# Nanobody variants against the nickel metallochaperone HypA

The target is the hydrogenase maturation nickel metallochaperone HypA from the Parcubacteria group, possibly a single domain of it.

Target sequence: MHDIHVANKVYKLVLEYAQKTGLKIVKKVEIDLGSITEHGANISAENLEFNLKMLGRDFFPDDVQINISKVTGSDWKLVSISGD

Starting nanobody, numbered sequentially along the chain: QVKLEESGGGSVQTGGSLRLTCAASGRTSSLKMMGWFRQAPGKEREFVSGIHLVIGRTGYADSVKGRFTISRDNAKNTVDLQMNSLKPEDTAIYYCAADPGLSGSWKESNFDYWGQGTQVTVSS

Backbone model:
């Protein structure tokens, strides 16, 4: 089992944002990902996407778009959430 | 783009109160977080307080918890910082900051837009 601290934090914000804005279906999530280390390795965009889809498997539609752009810096930012 | 203007700064005695206001103009509907930072003479700029505009989650530096309150004024589309029980060490230039993204932390680098700052001076 892998450490998914960043993915869990991002997923919780997606849930809160969707709830507060009345989004019933989240179709697209856009994230800027800087250089963040978990267990001695940088978190890749691919691993973050995989973990988000696993965490949200009962929430996201099967065709959710999770777009992650690698950026400079050492943090992540939830850029947008959209849907219906 | 977004322009931020701070107001409400000034001089007060120890134990006094001030209310700072940050007015955002321009493409403000995209903003997701706003915050206050301060810089005392000879020190690095530090986080004071922040708010997630849609979610409503707030954050505070340990040095101001219980004395400062951040809030959004929905009628004026402004963010306020109520500063109570002021101490001489609160003396600084206070800067409003804002960002169209939502971050899990209040790091200075997470804010794209900055005001010019307003001076707060707390005398003994």
């Amino acid at each position: 089992m892998h450490d998914i601290h960043v993915a869990n934090k991002v997923y919780k914000l997606v849930l809160e944002y969707a709830q507060k804005t009345g989004l019933k279906i989240v179709k697209k999530v856009e994230i800027d990902l800087g250089s963040i280390t978990e267990h001695g390795a940088n978190i890749s965009a691919e691993n973050l996407e995989f973990n988000l889809k696993m965490l949200g498997r009962d929430f996201f539609p099967d065709d959710v778009q999770i777009n992650i752009s690698k950026v400079t810096g050492s943090d992540w930012k939830l850029v947008s959430i959209s849907g219906d | 783009q977004v322009k931020l203007e701070e107001s409400g700064g000034g001089s007060v005695q120890t134990g006094g109160s001030l209310r700072l206001t940050c007015a955002a103009s321009g493409r403000t509907s995209s903003l997701k977080m706003m915050g206050w930072f301060r810089q005392a003479p000879g020190k690095e700029r530090e986080f004071v307080s922040g708010i997630h505009l849609v979610i409503g989650r707030t954050g505070y530096a340990d040095s101001v918890k219980g004395r400062f309150t951040i809030s959004r004024d929905n009628a004026k589309n402004t963010v306020d910082l109520q500063m109570n029980s002021l101490k001489p060490e609160d003396t600084a230039i206070y800067y409003c900051a804002a960002d169209p993204g939502l971050s899990g932390s209040w790091k200075e680098s997470n804010f794209d837009y900055w005001g010019q700052g307003t001076q707060v001076t707390v005398s003994s």

All structures and binding effects described here were predicted by computation, and none was measured in a laboratory.

1. The first replacement was G104D, in CDR3, where the glycine only grazed the target's Trp76. It was predicted to strengthen binding, and the variant became the reference, the best design so far and the parent of the next variant. Asp104 rested against Trp76. The binder's Lys107 gave up a hydrogen bond to target Ser74 and formed a salt bridge with target Asp75, while the binder's Ser103 lost its bond to Asp75. The added side chain and the new ion pair probably outweighed those losses.

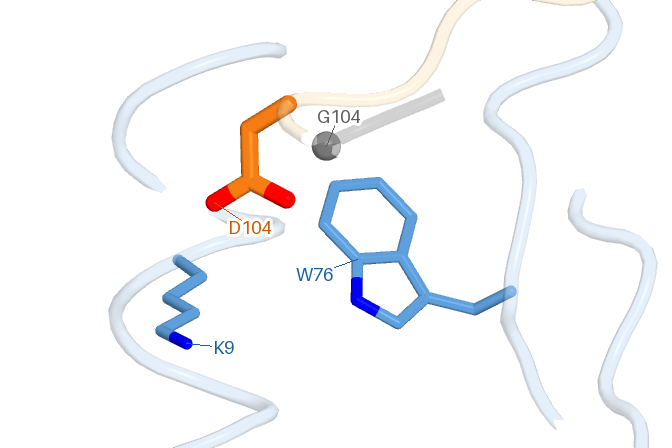
G104D beside target Lys9 and Trp76, with the old side chain gray, the new one orange and target residues blue. Throughout, dashed lines are the polar contacts of just the one model drawn; the discussion ignores those that don't recur across predictions.

2. K32I/L102D/S103Y changed one position in CDR1 and two in CDR3. Lys32 had touched the target's Tyr17 and hydrogen-bonded to the backbone of its Val79. Leu102 had lain against target Leu13 and Tyr17, pairing backbone to backbone with Leu78, and Ser103 had bonded to the backbone of target Trp76. Computed binding went down sharply, and the variant could not be placed reliably on the target. Losing side-chain hydrogen bonds and putting a charge on a hydrophobic surface are both plausible causes, but they could not be separated.

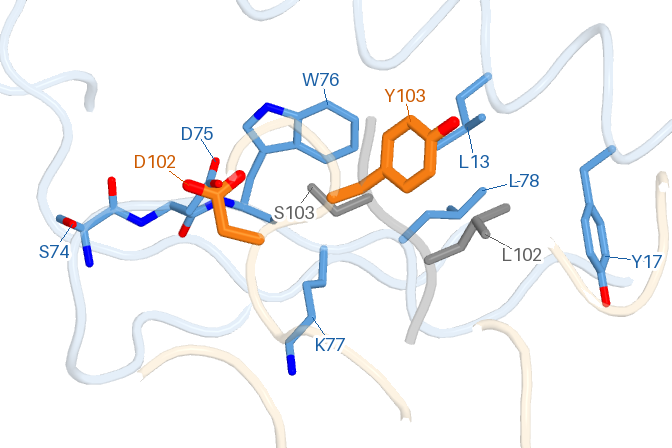
L102D and S103Y, laid onto the earlier design's pose, near target Leu13, Tyr17 and Ser74 through Leu78.

3. L102Y, on its own, put an aromatic ring in place of the leucine that touched the target's helical residues Leu13 and Tyr17. This variant was expected to be a weaker binder and was not kept. Tyr102 preserved those contacts and the backbone bond, and added side-chain contact with target Leu78. However, the binder's Lys32 lost its bond to target Val79, and its Asp104, though now salt-bridged to target Lys9, came close to the like charge of target Asp75. The larger ring may have been accommodated at its neighbors' expense.

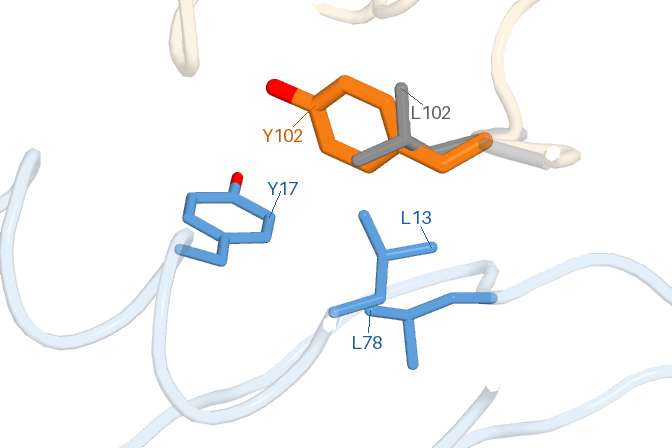
L102Y with target Leu13, Tyr17 and Leu78.

4. S103T added a methyl group to the CDR3 serine whose hydroxyl bonded to the backbone of target Trp76. The replacement was predicted to be advantageous, and this variant became the reference. Thr103 kept the hydrogen bond and also lay against Trp76 and Lys77 of the target strand, although the binder's Lys107 lost some contact with target Asp75. Threonine probably suited the site because it supplied the same polar group with more surface around it.

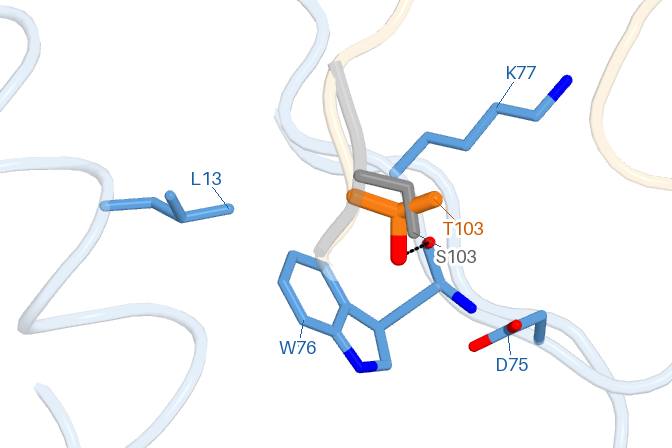
S103T with target Leu13, Asp75, Trp76 and Lys77.

5. G101A gave a side chain to a CDR3 glycine that had only brushed the target's Lys77 and Leu78. Computed binding went down, so the reference kept its glycine. Ala101 made contact with target Lys77 and Val79, but the binder's Lys32 lost its hydrogen bond to Val79 and its Asp99 no longer leaned on Lys77. In this setting the methyl group seems to have displaced interactions worth more than those it made.

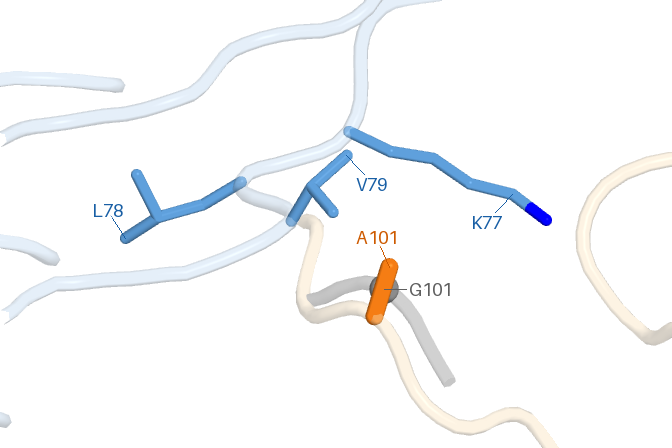
G101A with target Lys77, Leu78 and Val79.

6. L102Y was tried again, now with Thr103 beside it. In this reference Leu102 touched target Leu13 and Leu78 and made the backbone bond to Leu78. The replacement was predicted to weaken binding severely and was dropped. Tyr102 held the backbone bond, but its side chain lay on Leu13 and Tyr17 of the target helix and left Leu78. The binder's Ile55 gained contact with Leu13, while its Asp104 again approached target Asp75. That repulsion, present in both variants with this single replacement, may have contributed.

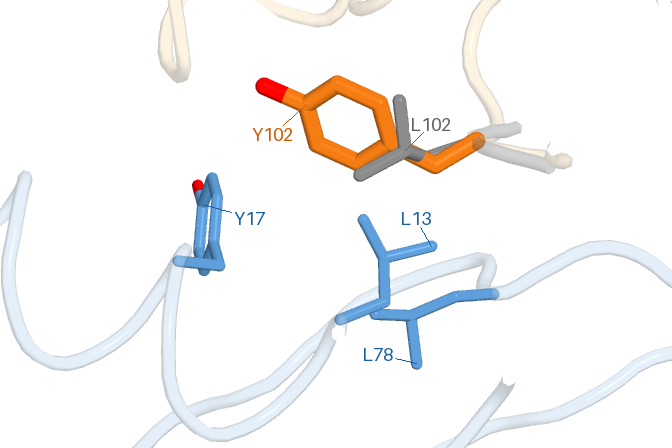
L102Y, in the Thr103 background, with target Leu13, Tyr17 and Leu78.

7. K32E/D99H/D112T altered three charged binder residues. Lys32 had contacted target Tyr17 and the Val79 backbone, while Asp99 and Asp112 in CDR3 had each formed a salt bridge with target Lys77. The variant was expected to be a far weaker binder, and no dependable binding arrangement emerged. It stripped Lys77 of its acidic partners and replaced a hydrogen-bond donor with a carboxylate, either of which could have been costly.

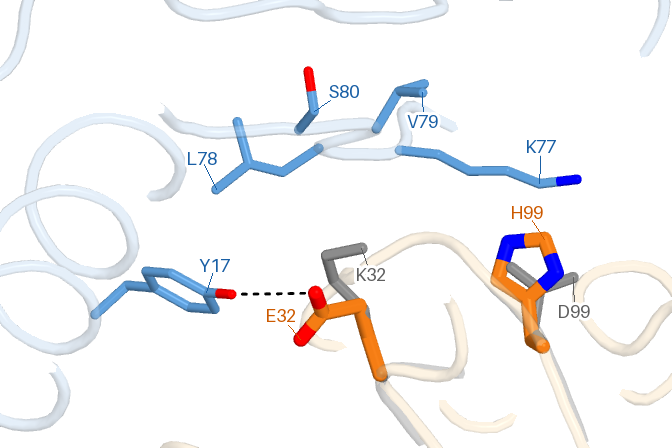
K32E and D99H with target Tyr17 and Lys77 through Ser80.

8. D104Y replaced the aspartate that by now touched both Lys9 on the target helix and Trp76 on the target strand. It was predicted to be tolerated, with about the same binding, and the reference stayed as it was. Tyr104 kept both contacts and reached target Leu13, while the binder's Leu102 lost contact with target Leu78. A negative charge was apparently not essential here, perhaps because a large ring could span the same residues.

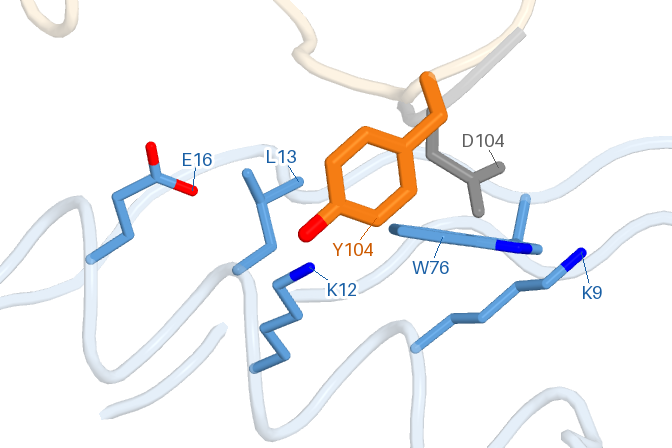
D104Y with target Lys9, Lys12, Leu13, Glu16 and Trp76.

9. I55R/N110Y/F111Q combined one CDR2 replacement with two in CDR3. Ile55 had rested on the target's Glu16 and Tyr17. Asn110 had contacted target Asp75 and Lys77, bonding to the first through its side chain and to the second through its backbone, and Phe111 had only skimmed Lys77. The combination was predicted to be very damaging, and the model gave no trustworthy complex. Both the helix and the strand contacts were put at risk, so no single replacement could be blamed.

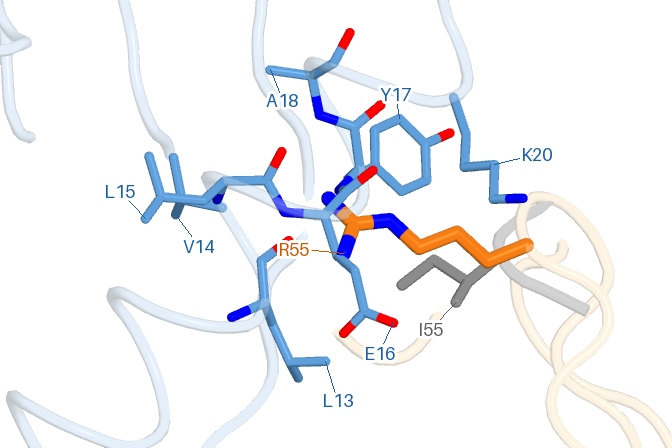
I55R, laid onto the earlier design's pose, with target Leu13 through Ala18 and Lys20.

10. I55H changed only the CDR2 isoleucine that sat on target Glu16 and Tyr17. Computed binding fell steeply, and Ile55 was retained. His55 lost both contacts and touched target Lys20 instead, one turn farther along the helix. A branched aliphatic side chain probably fits against the tyrosine ring and the glutamate's methylene groups better than a flat, polar imidazole does.

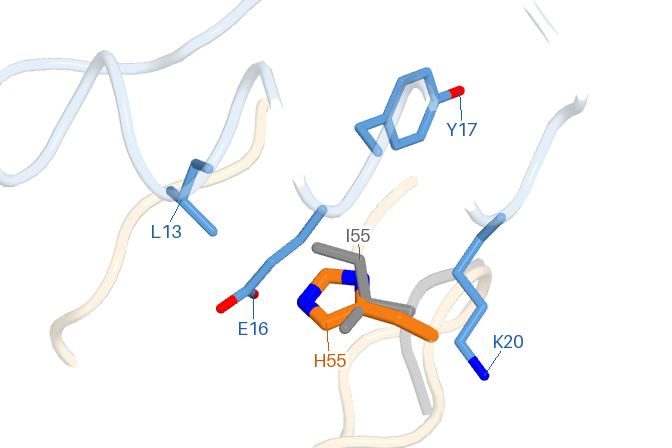
I55H with target Leu13, Glu16, Tyr17 and Lys20.

11. In K32R/D104E/S105D, the replaced binder residues were Lys32, which met target Tyr17 and the Val79 backbone; Asp104, which touched target Lys9 and Trp76; and Ser105, which hydrogen-bonded to target Asp75. This variant was expected to bind much more weakly and was set aside. Arg32 bonded to Tyr17 instead of Val79, Glu104 kept Lys9 but left Trp76, and the binder's Thr103 lost contact with target Lys77. Asp105 put a negative charge next to Asp75. Each replacement eroded the hold on the strand or the loop before it, so the cost may have been shared.

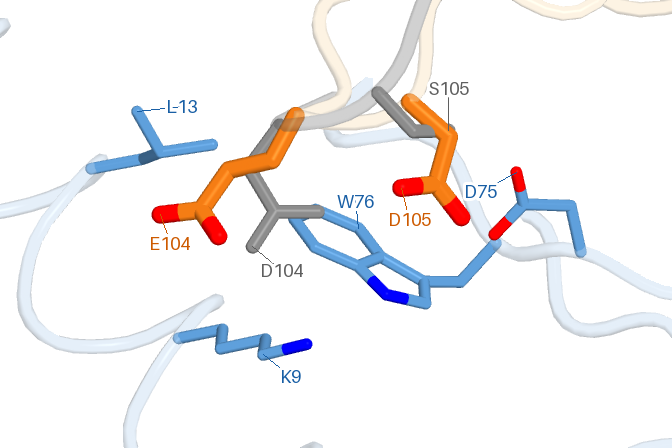
D104E and S105D with target Lys9, Leu13, Asp75 and Trp76.

12. Next came M34V/D99E/L102Y. Met34 in CDR1 had made no persistent contact with the target, Asp99 had been salt-bridged to target Lys77, and Leu102 had touched target Leu13 and Leu78. Together the replacements were predicted to strengthen binding, and all three entered the reference. Val34 also stayed off the target, and Glu99 kept the salt bridge. Tyr102 retained the backbone bond to Leu78 and now lay against target Tyr17, Leu78 and Ile81, away from Leu13. The binder lost contacts from Lys32 to Tyr17, Thr103 to Lys77 and Ser105 to Asp75. Since tyrosine alone had twice lowered computed binding, its companions may have let the ring settle differently, although neither was tested separately.

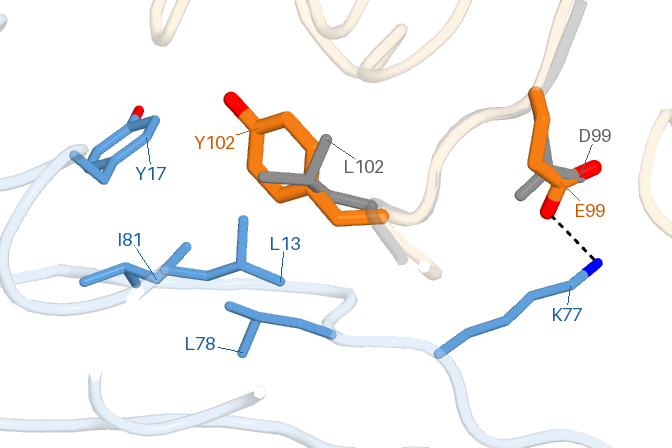
L102Y and D99E with target Leu13, Tyr17, Lys77, Leu78 and Ile81.

13. R57S/G101A/D112A followed. Arg57 in CDR2 had touched target Leu13 and formed a salt bridge with target Glu16. Gly101 had made only glancing contact with the target strand from Lys77 to Val79, and Asp112 no longer had a lasting partner on the target. Computed binding dropped a long way, and the variant was discarded. Ser57 and Ala112 made no stable contact, while Ala101 met Lys77 and Val79. The binder's Tyr102 shifted from target Leu78 and Ile81 toward Leu13, and its Asp104 left target Lys9. The lost salt bridge was a likely cause, though this variant alone could not establish that.

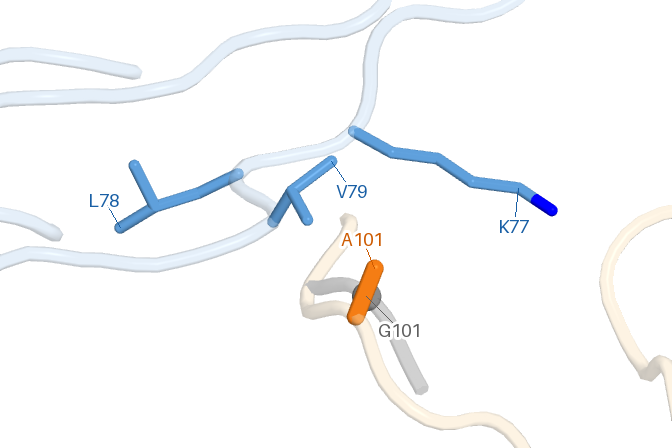
G101A, from the R57S/G101A/D112A variant, with target Lys77, Leu78 and Val79.

14. R57S was then made by itself, replacing the arginine that reached target Leu13 and Glu16. It was predicted to be severely damaging, so the reference kept Arg57. The serine made no lasting contact, the binder's Ile55 came off target Tyr17, and its Tyr102 again exchanged target Ile81 for Leu13. Restored contacts from binder Lys32 to Tyr17 and Thr103 to Lys77 did not compensate. The long, positive side chain probably anchored CDR2 to the helix, and its removal was enough to account for a large predicted loss in the previous variant.

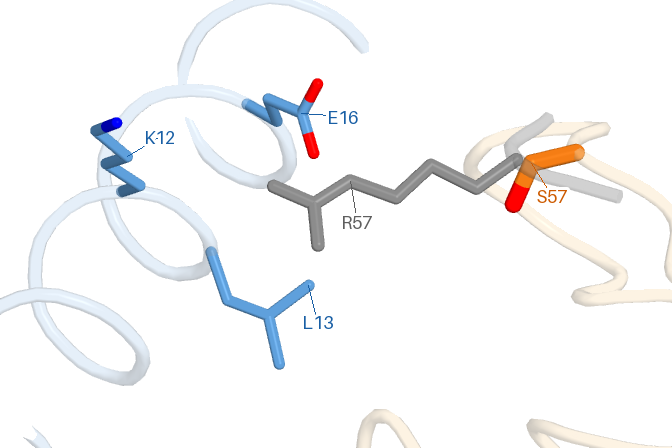
R57S with target Lys12, Leu13 and Glu16.

15. H52F/G101A/D112A joined the same two alanines to a different CDR2 replacement. His52 had been at the edge of contact with target Leu13, Gly101 had grazed the target strand, and Asp112 had had no regular target contact. The variant was expected to be a stronger binder and became the reference. Phe52 lay against Leu13, Ala101 touched target Lys77 and Val79, and Ala112 stayed clear. The binder's Asn110 lost its bond to target Asp75, but this time the alanine did not cost Lys32 its bond to Val79. A nonpolar ring on the leucine is an attractive explanation, although the gain could be assigned only to the combination.

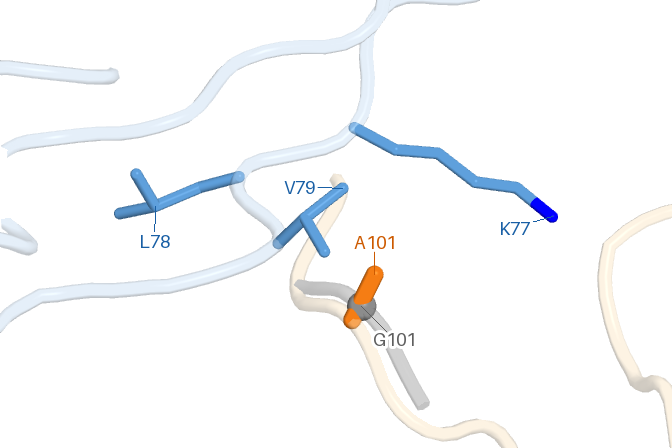
G101A, from the H52F/G101A/D112A variant, with target Lys77, Leu78 and Val79.

16. D104N exchanged a carboxylate for an amide of nearly the same size. In this reference Asp104 touched target Trp76 and Lys9 and formed a salt bridge with the lysine. The replacement was predicted to weaken binding greatly and was not adopted. Asn104 kept Trp76 but lost Lys9 altogether, although the binder's Asn110 regained its bond to target Asp75. Given the earlier result with tyrosine, a short side chain may need a negative charge to hold Lys9, whereas a large one can reach it without.

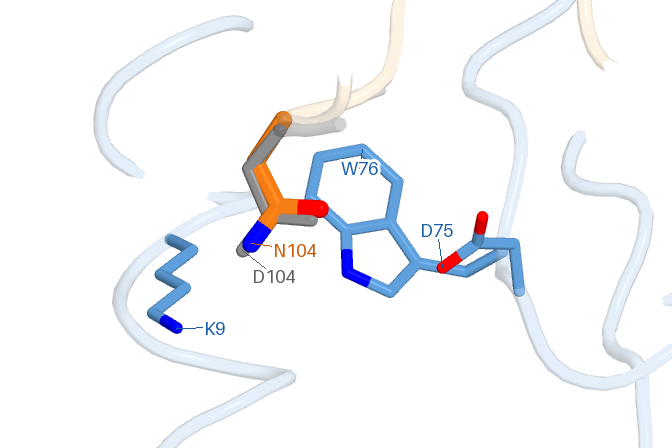
D104N with target Lys9, Asp75 and Trp76.

17. T103V swapped a methyl group for the hydroxyl that bonded to the backbone of target Trp76. Computed binding went down markedly, and Thr103 stayed. Val103 lay against target Trp76 and Lys77 but could not make the hydrogen bond. Binder Asn110 bonded to target Asp75 again, but contacts were lost from binder Lys32 to Val79, Tyr102 to Leu78 and Asp104 to Lys9. Because valine and threonine are so alike in shape, the hydroxyl was probably what held this part of the loop in position.

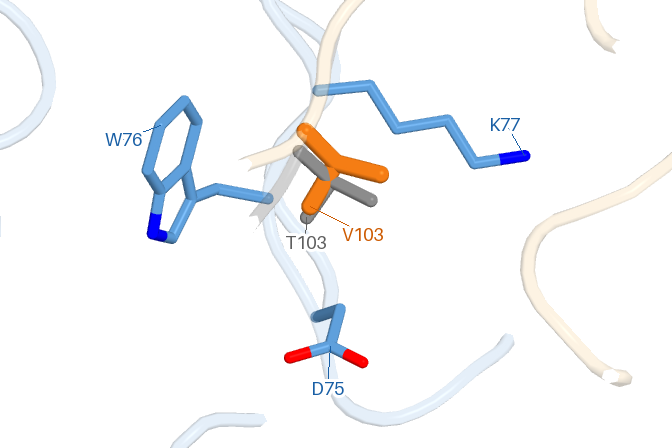
T103V with target Asp75, Trp76 and Lys77.

18. P100Y/Y102M/T103F changed three CDR3 residues. Pro100 had lightly touched target Val79, Tyr102 had contacted target Tyr17 and Leu78 and paired with the Leu78 backbone, and Thr103 had bonded to the backbone of target Trp76. The variant was expected to be a much weaker binder, and its position on the target was left uncertain. It lacked the hydroxyl at 103, as the valine variant had, and losing the proline may also have loosened the loop. The individual effects were not resolved.

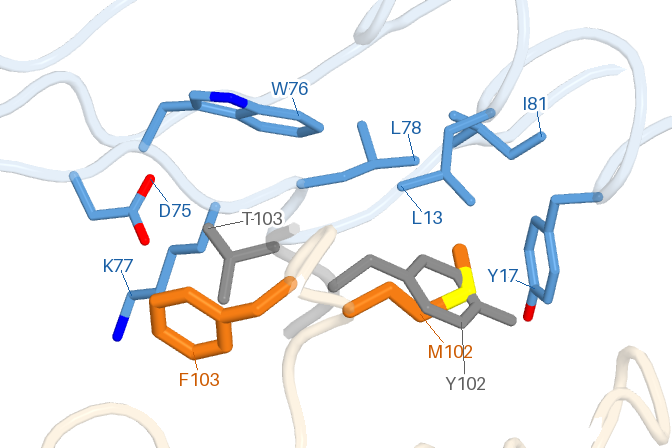
Y102M and T103F with target Leu13, Tyr17, Asp75 through Leu78, and Ile81.

The best design overall was variant 15, carrying M34V/H52F/D99E/G101A/L102Y/S103T/G104D/D112A. It was predicted to bind far more strongly than the starting nanobody, and its interface was modelled with confidence.

Final sequence: QVKLEESGGGSVQTGGSLRLTCAASGRTSSLKMVGWFRQAPGKEREFVSGIFLVIGRTGYADSVKGRFTISRDNAKNTVDLQMNSLKPEDTAIYYCAAEPAYTDSWKESNFAYWGQGTQVTVSS

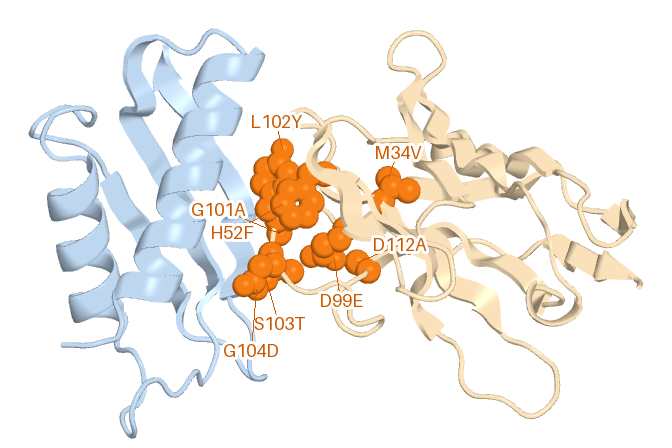
The whole final complex, with the target pale blue, the binder pale orange and side chains that differ from the start shown as orange spheres.

The predictions favor a binder that holds the target's helix and strand together. On the helix, they favor a positive side chain at binder position 57 for Glu16 and an aliphatic one at 55 against Glu16 and Tyr17; serine and histidine, respectively, were each very costly. In the best model, binder Val54 also covered Tyr17 and Phe52 covered Leu13.

Along the target strand, the predictions favor hydrogen bonds to the backbone: from the binder's Lys32 to Val79, from the main chain of 102 to Leu78, and from a hydroxyl at 103, preferably threonine, to Trp76. Binder position 102 suits a largely hydrophobic side chain between helix and strand, but tyrosine there and alanine at 101 appeared in improved designs only alongside other replacements. Around this core, the favored designs paired an acid at binder position 99 with target Lys77 and binder Lys107 with target Asp75, and kept binder Asn110 against Lys77. Position 104 should reach both target Lys9 and Trp76, as aspartate and tyrosine could and asparagine did not. The predictions argue against crowding target Asp75 with negative charge, and against adding surface contact at the price of the strand's hydrogen bonds.